# Fitting a nanobody to the helices of a YdhG-like protein

An aspartate sits near the end of a helix in the target, a YdhG-like domain-containing protein from Micrococcales, with another acid beside it and a glutamine one turn away.

The target sequence: MASTPVTTYVAGLAPPLREVAERLVEILDAGLEGRDGVMWHGHPVWMDGKTPVAGFKAYSAYVTLMLWQGQRIDDATGRLAGSGSAQMASTKIATVDDIGEATISGWLQAVDDLPAA

The starting binder, a 126-residue nanobody: EVQLLESGGGLVQAGDSLRLSCAASGRTAFGKYMGWFRQAPGKEREFVAAIRSYDGVTYYADSVKGRFTISRDNAKNTVYLQMNSLKPEDTAIYYCAAIKNRKRPRPDVLSEYDYWGQGTQVTVSS

This is the structural model for those sequences.
Amino acid sequence: MASTPVTTYVAGLAPPLREVAERLVEILDAGLEGRDGVMWHGHPVWMDGKTPVAGFKAYSAYVTLMLWQGQRIDDATGRLAGSGSAQMASTKIATVDDIGEATISGWLQAVDDLPAA
Amino acid sequence: EVQLLESGGGLVQAGDSLRLSCAASGRTAFGKYMGWFRQAPGKEREFVAAIRSYDGVTYYADSVKGRFTISRDNAKNTVYLQMNSLKPEDTAIYYCAAIKNRKRPRPDVLSEYDYWGQGTQVTVSS
Repeated sequence: MASTPVTTYVAGLAPPLREVAERLVEILDAGLEGRDGVMWHGHPVWMDGKTPVAGFKAYSAYVTLMLWQGQRIDDATGRLAGSGSAQMASTKIATVDDIGEATISGWLQAVDDLPAA
Repeated sequence: EVQLLESGGGLVQAGDSLRLSCAASGRTAFGKYMGWFRQAPGKEREFVAAIRSYDGVTYYADSVKGRFTISRDNAKNTVYLQMNSLKPEDTAIYYCAAIKNRKRPRPDVLSEYDYWGQGTQVTVSS
């Protein structure tokens, strides 16, 4: 569940990024039930204990959705690109129309099924 | 919350086919697994079939392999059970079920399923 600092961060964003981030909060809360959405290194991250699972960061023109184990899953859409660490992947989302809820939910489910590293 | 609504049950003859539907509704898409279970009179509820949502991998009880097919339509949030070559022993109440967010769940284990429909009756006469 997203914490108050996360909802405060989202409320401070300008459209269309605020609407993108609001939708992402809903998707991440639903897909990562039992994980807390907290502010971590200045942006929202859903944590499994001390381990980051997924998060997003707003930039001037888009919101980047990040999956810490995103390179370990099969992404048929091709939307995830490797970024950051060797296992991390991300995608840029500029508008609510760019959000694929079923696609993102499927990514979260696949990540949750990964064996421990 | 996820709400599941089964339909398509009825009375058919042995050898006939029947397609069950399970409409899922709520704030989110399908759970991680969608499954079908059945319960004949005087028996325990038993696993029939399941589909993993993110990649479509399917699982079947041995008693229905080759006769039943589980499938899904993501656009309609609906899971189907196509039942071919029906036998009198297939007579049961058929339940749709979902596992939403468990890590590495076992799709043939009844206690792993978080959400259940009300059931639809299938009766196969000889």

That aspartate is the target's D113. Numbering runs sequentially along each chain rather than by an antibody scheme. All structures and outcomes here are computed predictions, plausible but untested by experiment.

Every substitution falls in the binder's loops, CDR1 to CDR3, and each mutant is made from the incumbent, the best design so far.

## CDR2 and CDR3

The starting design has no reliably modelled position on the target, so its contacts are unknown. The first mutant changes Y to N at position 54 in CDR2 and R to K at position 102 in CDR3. It is predicted to be the weaker binder. It too lacks a clear placement, leaving the loss unexplained.

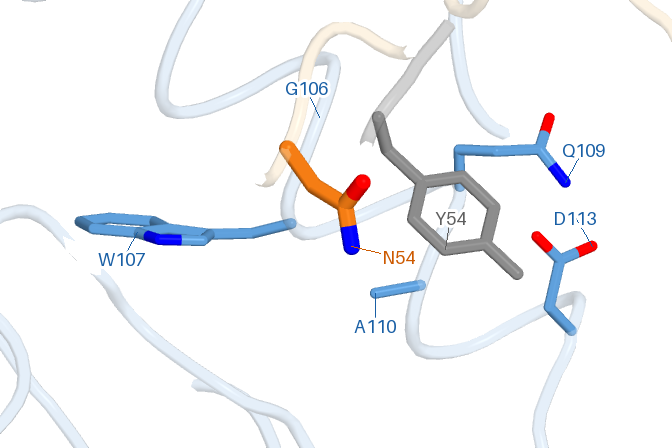
Y to N at binder position 54, with the old side chain gray, the new one orange and target residues, including Q109 and D113, blue. Here and below, any dashes link polar atoms that lie close in one sampled model; a bond that most other predictions lack is treated as absent in the text.

The next mutant takes Y to H at position 54 and P to Y at position 105 in CDR3. It is expected to bind less tightly than the incumbent. Removing proline may loosen the loop, but there is no dependable interface to check.

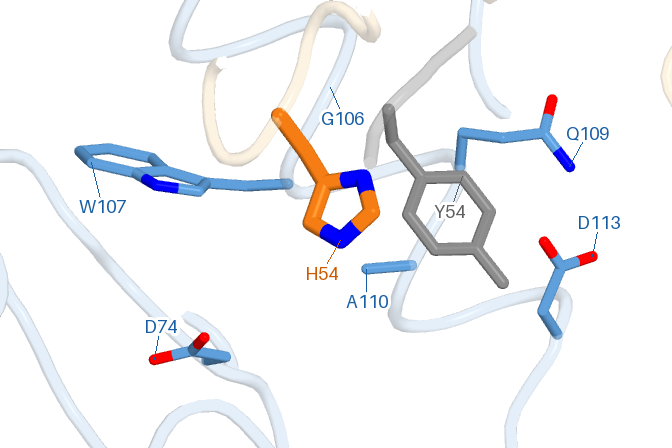
Y to H at binder position 54, with target G106, Q109 and D113.

Within CDR3, a mutant combines R to L at position 102, K to R at 103 and P to Y at 105. The computed effect on binding is a reduction. Its docking remains uncertain, and so does the cause.

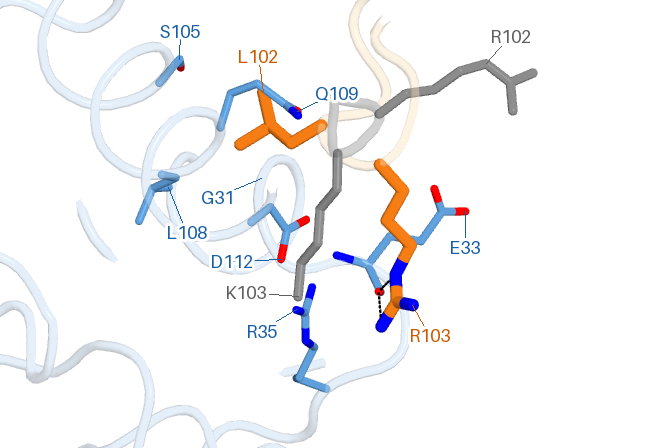
R to L at binder position 102 and K to R at 103, with target E33, Q109 and D112, the old binder overlaid on the new pose.

Another brings S to H at position 53, Y to E at 54 and N to D at 101. If these go ahead, the incumbent is predicted to remain the better binder. No trustworthy contacts emerge, though added acids may suit this acidic target poorly.

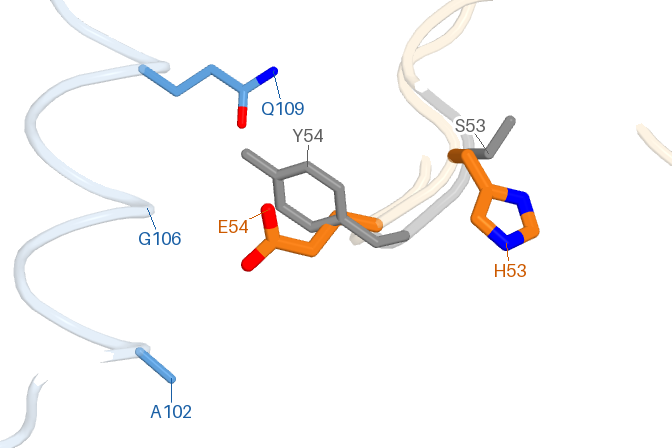
S to H at binder position 53 and Y to E at 54, with target A102, G106 and Q109, the old binder overlaid on the new pose.

## CDR1 and the middle of CDR3

Still built on the starting design, a mutant carries T to N at position 28 in CDR1, Y to Q at 54 and R to L at 104 in CDR3. It is modelled as the weaker binder, again without a settled interface to say why.

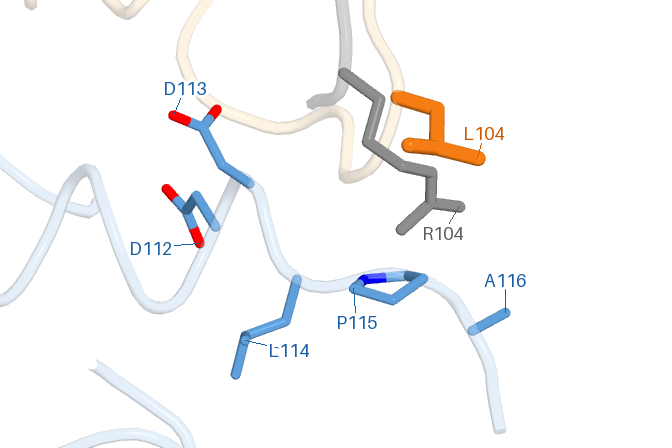
R to L at binder position 104, with target D112, D113 and L114.

Next come A to P at position 29 and R to K at 104. This mutant is predicted to bind more tightly and becomes the incumbent. The binder now has a defined placement: P29 brushes the target's E101 and S105, while K104 grazes its D112, D113 and L114. Such light contacts explain little. Proline restricts the backbone and may steady CDR1, but the pair shares the credit.

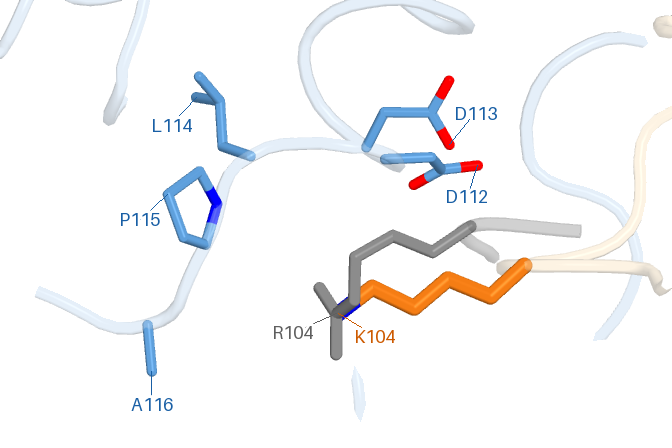
R to K at binder position 104, with target D112, D113 and L114.

## The helix face around the target's Q109

A mutant now changes Y to I at position 54 and N to Y at 101. In the incumbent, Y54 lies against the target's G106, Q109, A110 and D113, hydrogen bonding to the aspartate. The binder's N101 rests on target G31 and hydrogen bonds to Q109. The predicted effect is a large reduction in binding, and the placement becomes unreliable. Glycine and alanine leave room on a helix for a flat ring, and isoleucine probably fits there poorly. Tyrosine at 101 may also be too bulky.

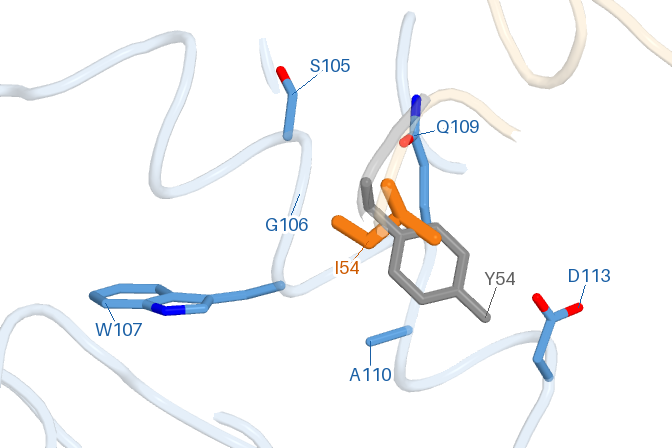
Y to I at binder position 54, overlaid on the earlier pose, with target G106, Q109, A110 and D113.

The following mutant has P to R at position 29, Y to I at 54 and K to T at 104. It replaces the ring on the helix and the light contacts near target S105 and D113. With these substitutions, the incumbent is expected to be the better binder by far. No clear docking survives, perhaps because both the proline's rigidity and the tyrosine's fit are gone.

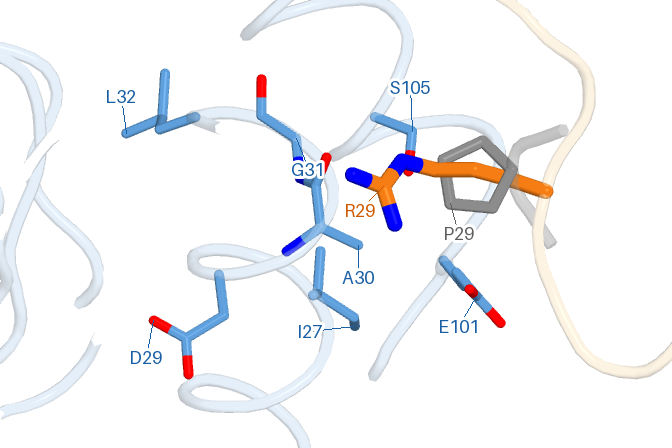
P to R at binder position 29, overlaid on the earlier pose, with target I27, E101 and S105.

Another mutant makes K to R at position 32, N to A at 101 and K to G at 104. The binder's K32 leans on target Q109 and forms a salt bridge with D113, the same residues that N101 and K104 respectively touch. The mutant is predicted to be much the weaker binder, with no dependable contacts. Arginine's broader tip may fit badly, or glycine may slacken CDR3.

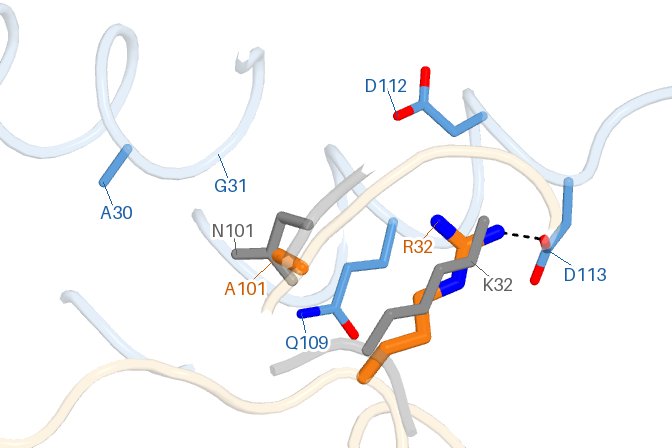
K to R at binder position 32 and N to A at 101, with target G31, Q109 and D113.

Then come G to Y at position 31 and Y to S at 54. The binder's G31 just reaches target Q109, which Y54 also covers. This mutant is computed to bind far less tightly than the incumbent and cannot be placed reliably. Serine keeps a hydroxyl but lacks tyrosine's reach and surface, and a ring at 31 may crowd the helix.

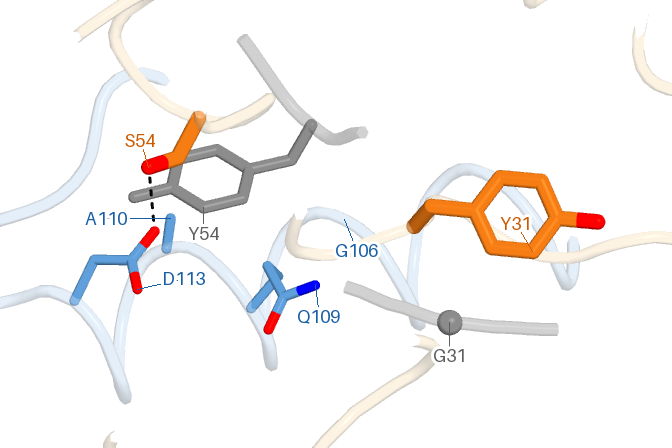
G to Y at binder position 31 and Y to S at 54, with target G106, Q109 and D113.

## The target's acids E33 and D113

The next mutant combines R to L at position 27, K to R at 100 and K to R at 104. The binder's R27 has no lasting contact, K100 lies against target E33 in a salt bridge, and K104 skims the helix end. The predicted effect is an improvement, making this the incumbent.

L27 stays free and R100 keeps the bridge. R104 settles against target D113, bonds to it through its own backbone and hydrogen bonds to the backbone of target L114, plausibly helping. The binder's F30 gains a backbone hydrogen bond to target Q109 and K32 presses against D113, while N101 loses its hold on target G31 and Q109.

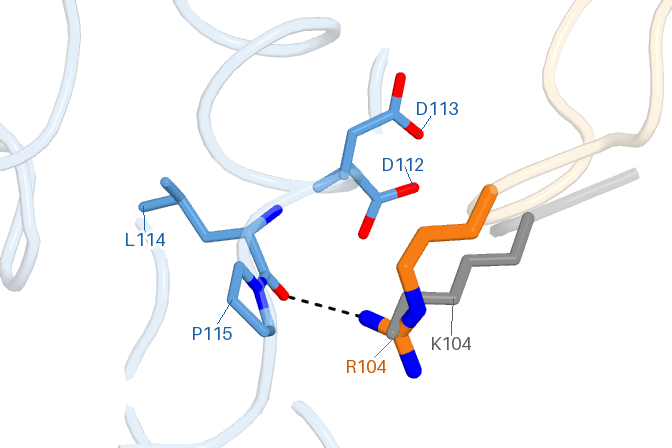
K to R at binder position 104, with target D113, L114 and P115.

From there, a mutant takes F to S at position 30, N to W at 101 and R to N at 104. F30 and R104 make the bonds just described, and N101 now hydrogen bonds to target E33 and the backbone of target A30. If these substitutions go ahead, the incumbent is predicted to bind far better. The interface becomes uncertain, and the lost ring, added bulk or lost charge could each contribute.

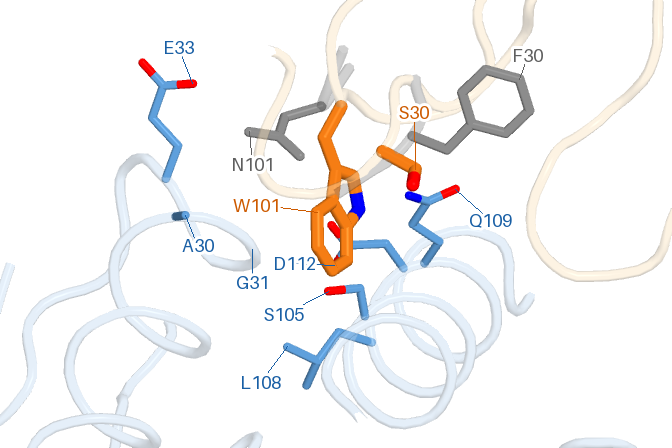
F to S at binder position 30 and N to W at 101, with target A30, E33 and Q109.

Another pairs R to K at position 52 with Y to F at 54. The binder's R52 lightly touches target D113, and Y54 hydrogen bonds to it. The mutant is modelled as much the weaker binder, with no firm placement. Phenylalanine keeps the ring but drops the hydroxyl, suggesting that this bond matters, although the shorter lysine could also be responsible.

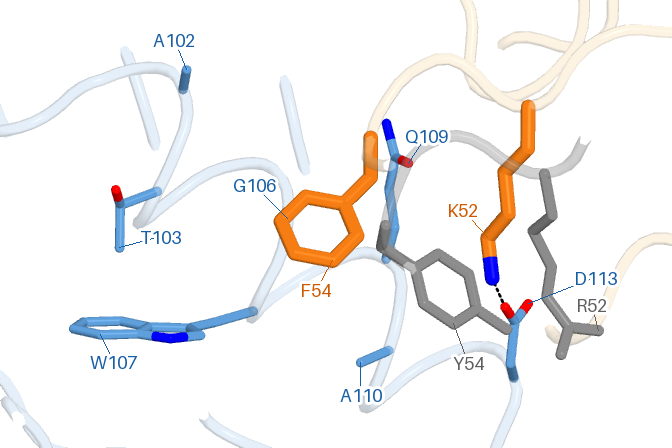
R to K at binder position 52 and Y to F at 54, with target Q109, A110 and D113.

Y to F at position 54 returns alongside R to H at 102 and R to Y at 104. All the old residues touch target D113, R102 only faintly. This mutant is expected to bind far less tightly than the incumbent, and its docking is unresolved. Stripping a hydroxyl and positive charge from around an aspartate is a likely cause.

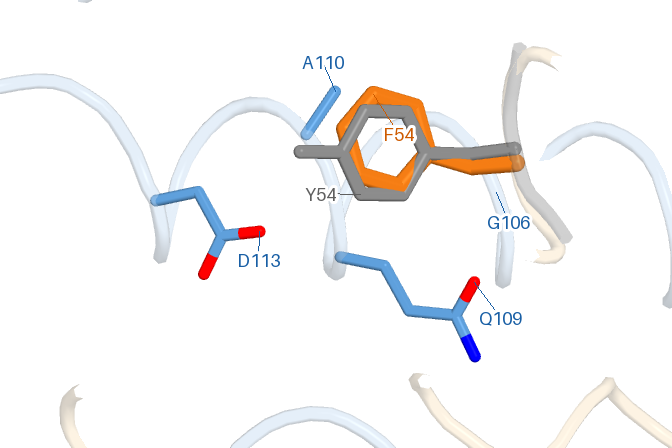
Y to F at binder position 54, overlaid on the earlier pose, with target G106, Q109, A110 and D113.

## Across the neighbouring helices

A mutant now makes G to V at position 31, R to K at 100 and N to A at 101. The old glycine grazes target Q109, the arginine pairs with target E33, and the asparagine bonds to target A30 and E33. The computed effect is an improvement, and all three carry forward.

V31 still only grazes Q109, K100 keeps the salt bridge, and A101 nestles against Q109. The binder's P29 now rests on target E101 and takes over the backbone bond to Q109 from F30, which meets target I27. K32's packing and R104's backbone bond with target D113 are lost. CDR1 may simply sit better. Alanine at 101 also appears in an earlier losing mutant, so its companions evidently matter.

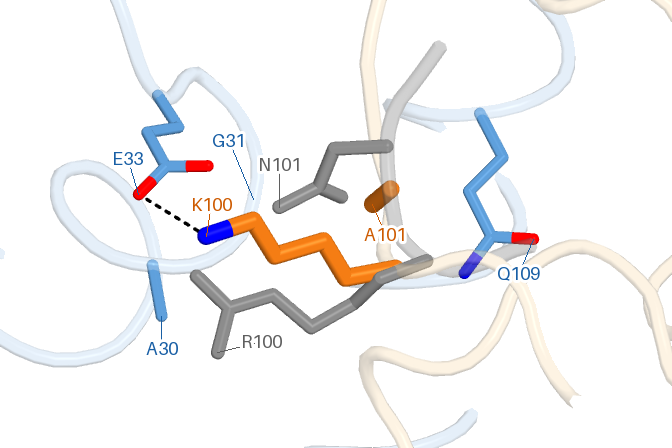
R to K at binder position 100 and N to A at 101, with target A30, E33 and Q109.

Next are L to R at position 27 and V to A at 57 in CDR2, where neither old residue touches the target consistently. With these in place, the incumbent is predicted to be outperformed, and the mutant replaces it. R27 brushes target E26 and A30, A57 stays clear, and the binder's V31 gains a backbone hydrogen bond to Q109. Extra positive charge or a subtle loop shift may help, but the contacts do not settle it.

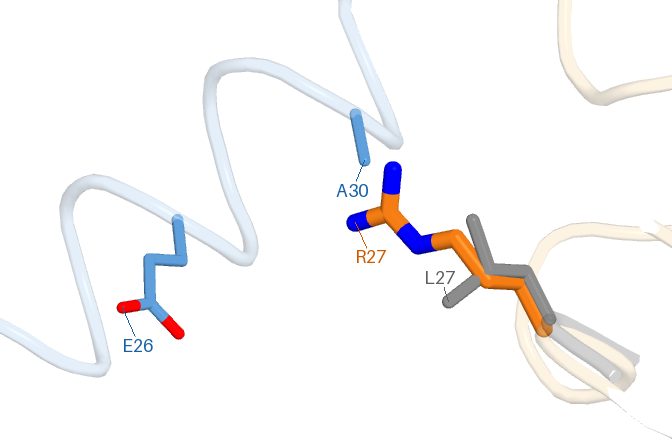
L to R at binder position 27, with target E26 and A30.

Another mutant brings P to E at position 29, Y to R at 54 and K to R at 100. P29 sits against target E101 and A102, with backbone bonds to S105 and Q109. Y54 covers its usual helix patch, and K100 pairs with target E33. The mutant is predicted to be much the weaker binder, so the incumbent stays.

E29 keeps the backbone bonds but puts an acid beside target E101. R54 forms a salt bridge with target D113 but leaves G106, and R100 holds E33. The binder's R27 pairs with target E101 while nearing the positive R23, and its V31 and K32 lose bonds to Q109. Repulsion and poorer fit probably outweigh the new salt bridges.

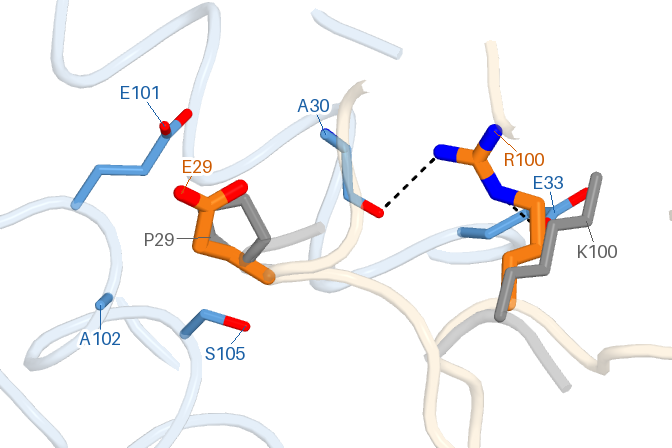
P to E at binder position 29 and K to R at 100, with target E33, E101 and S105.

## What this target wants from a binder

The best design, predicted to bind far better than the start, retains A to P at position 29, G to V at 31, V to A at 57 and N to A at 101.

Its sequence: EVQLLESGGGLVQAGDSLRLSCAASGRTPFVKYMGWFRQAPGKEREFVAAIRSYDGATYYADSVKGRFTISRDNAKNTVYLQMNSLKPEDTAIYYCAAIKARKRPRPDVLSEYDYWGQGTQVTVSS

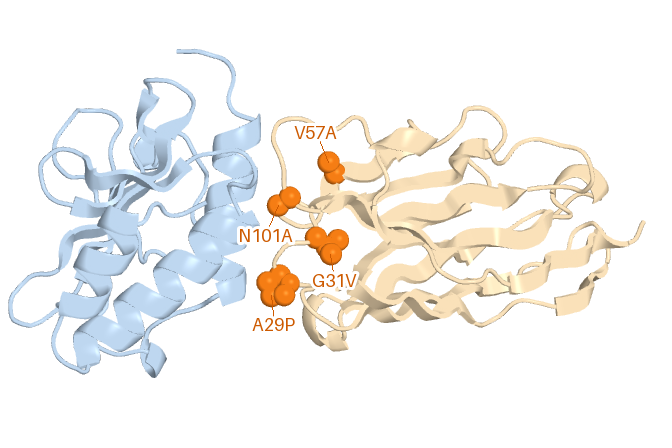
The final complex, with the target pale blue, the binder pale orange and side chains that differ from the start as orange spheres.

No substitution is tested alone, so these preferences are inferences. In CDR1, the predictions favor proline at 29 and valine at 31, whose backbones bond to target Q109, and an aromatic F30 lying against target I27, A30, G31, E101 and S105. In CDR3, a small alanine at 101 fits against Q109.

They also favor positive side chains facing the target's acids: the binder's K32 and R52 at D113, K100 at E33 and K103 at D48. Either lysine or arginine makes the bridge from position 100.

Most consistently, they favor tyrosine at binder position 54, with its ring over target G106 and A110 and a hydrogen bond to D113. Every mutant that replaces it is predicted to bind worse. The predictions also argue against an acid at binder position 29, large rings at 31 or 101, and removing positive charge around the target's D113.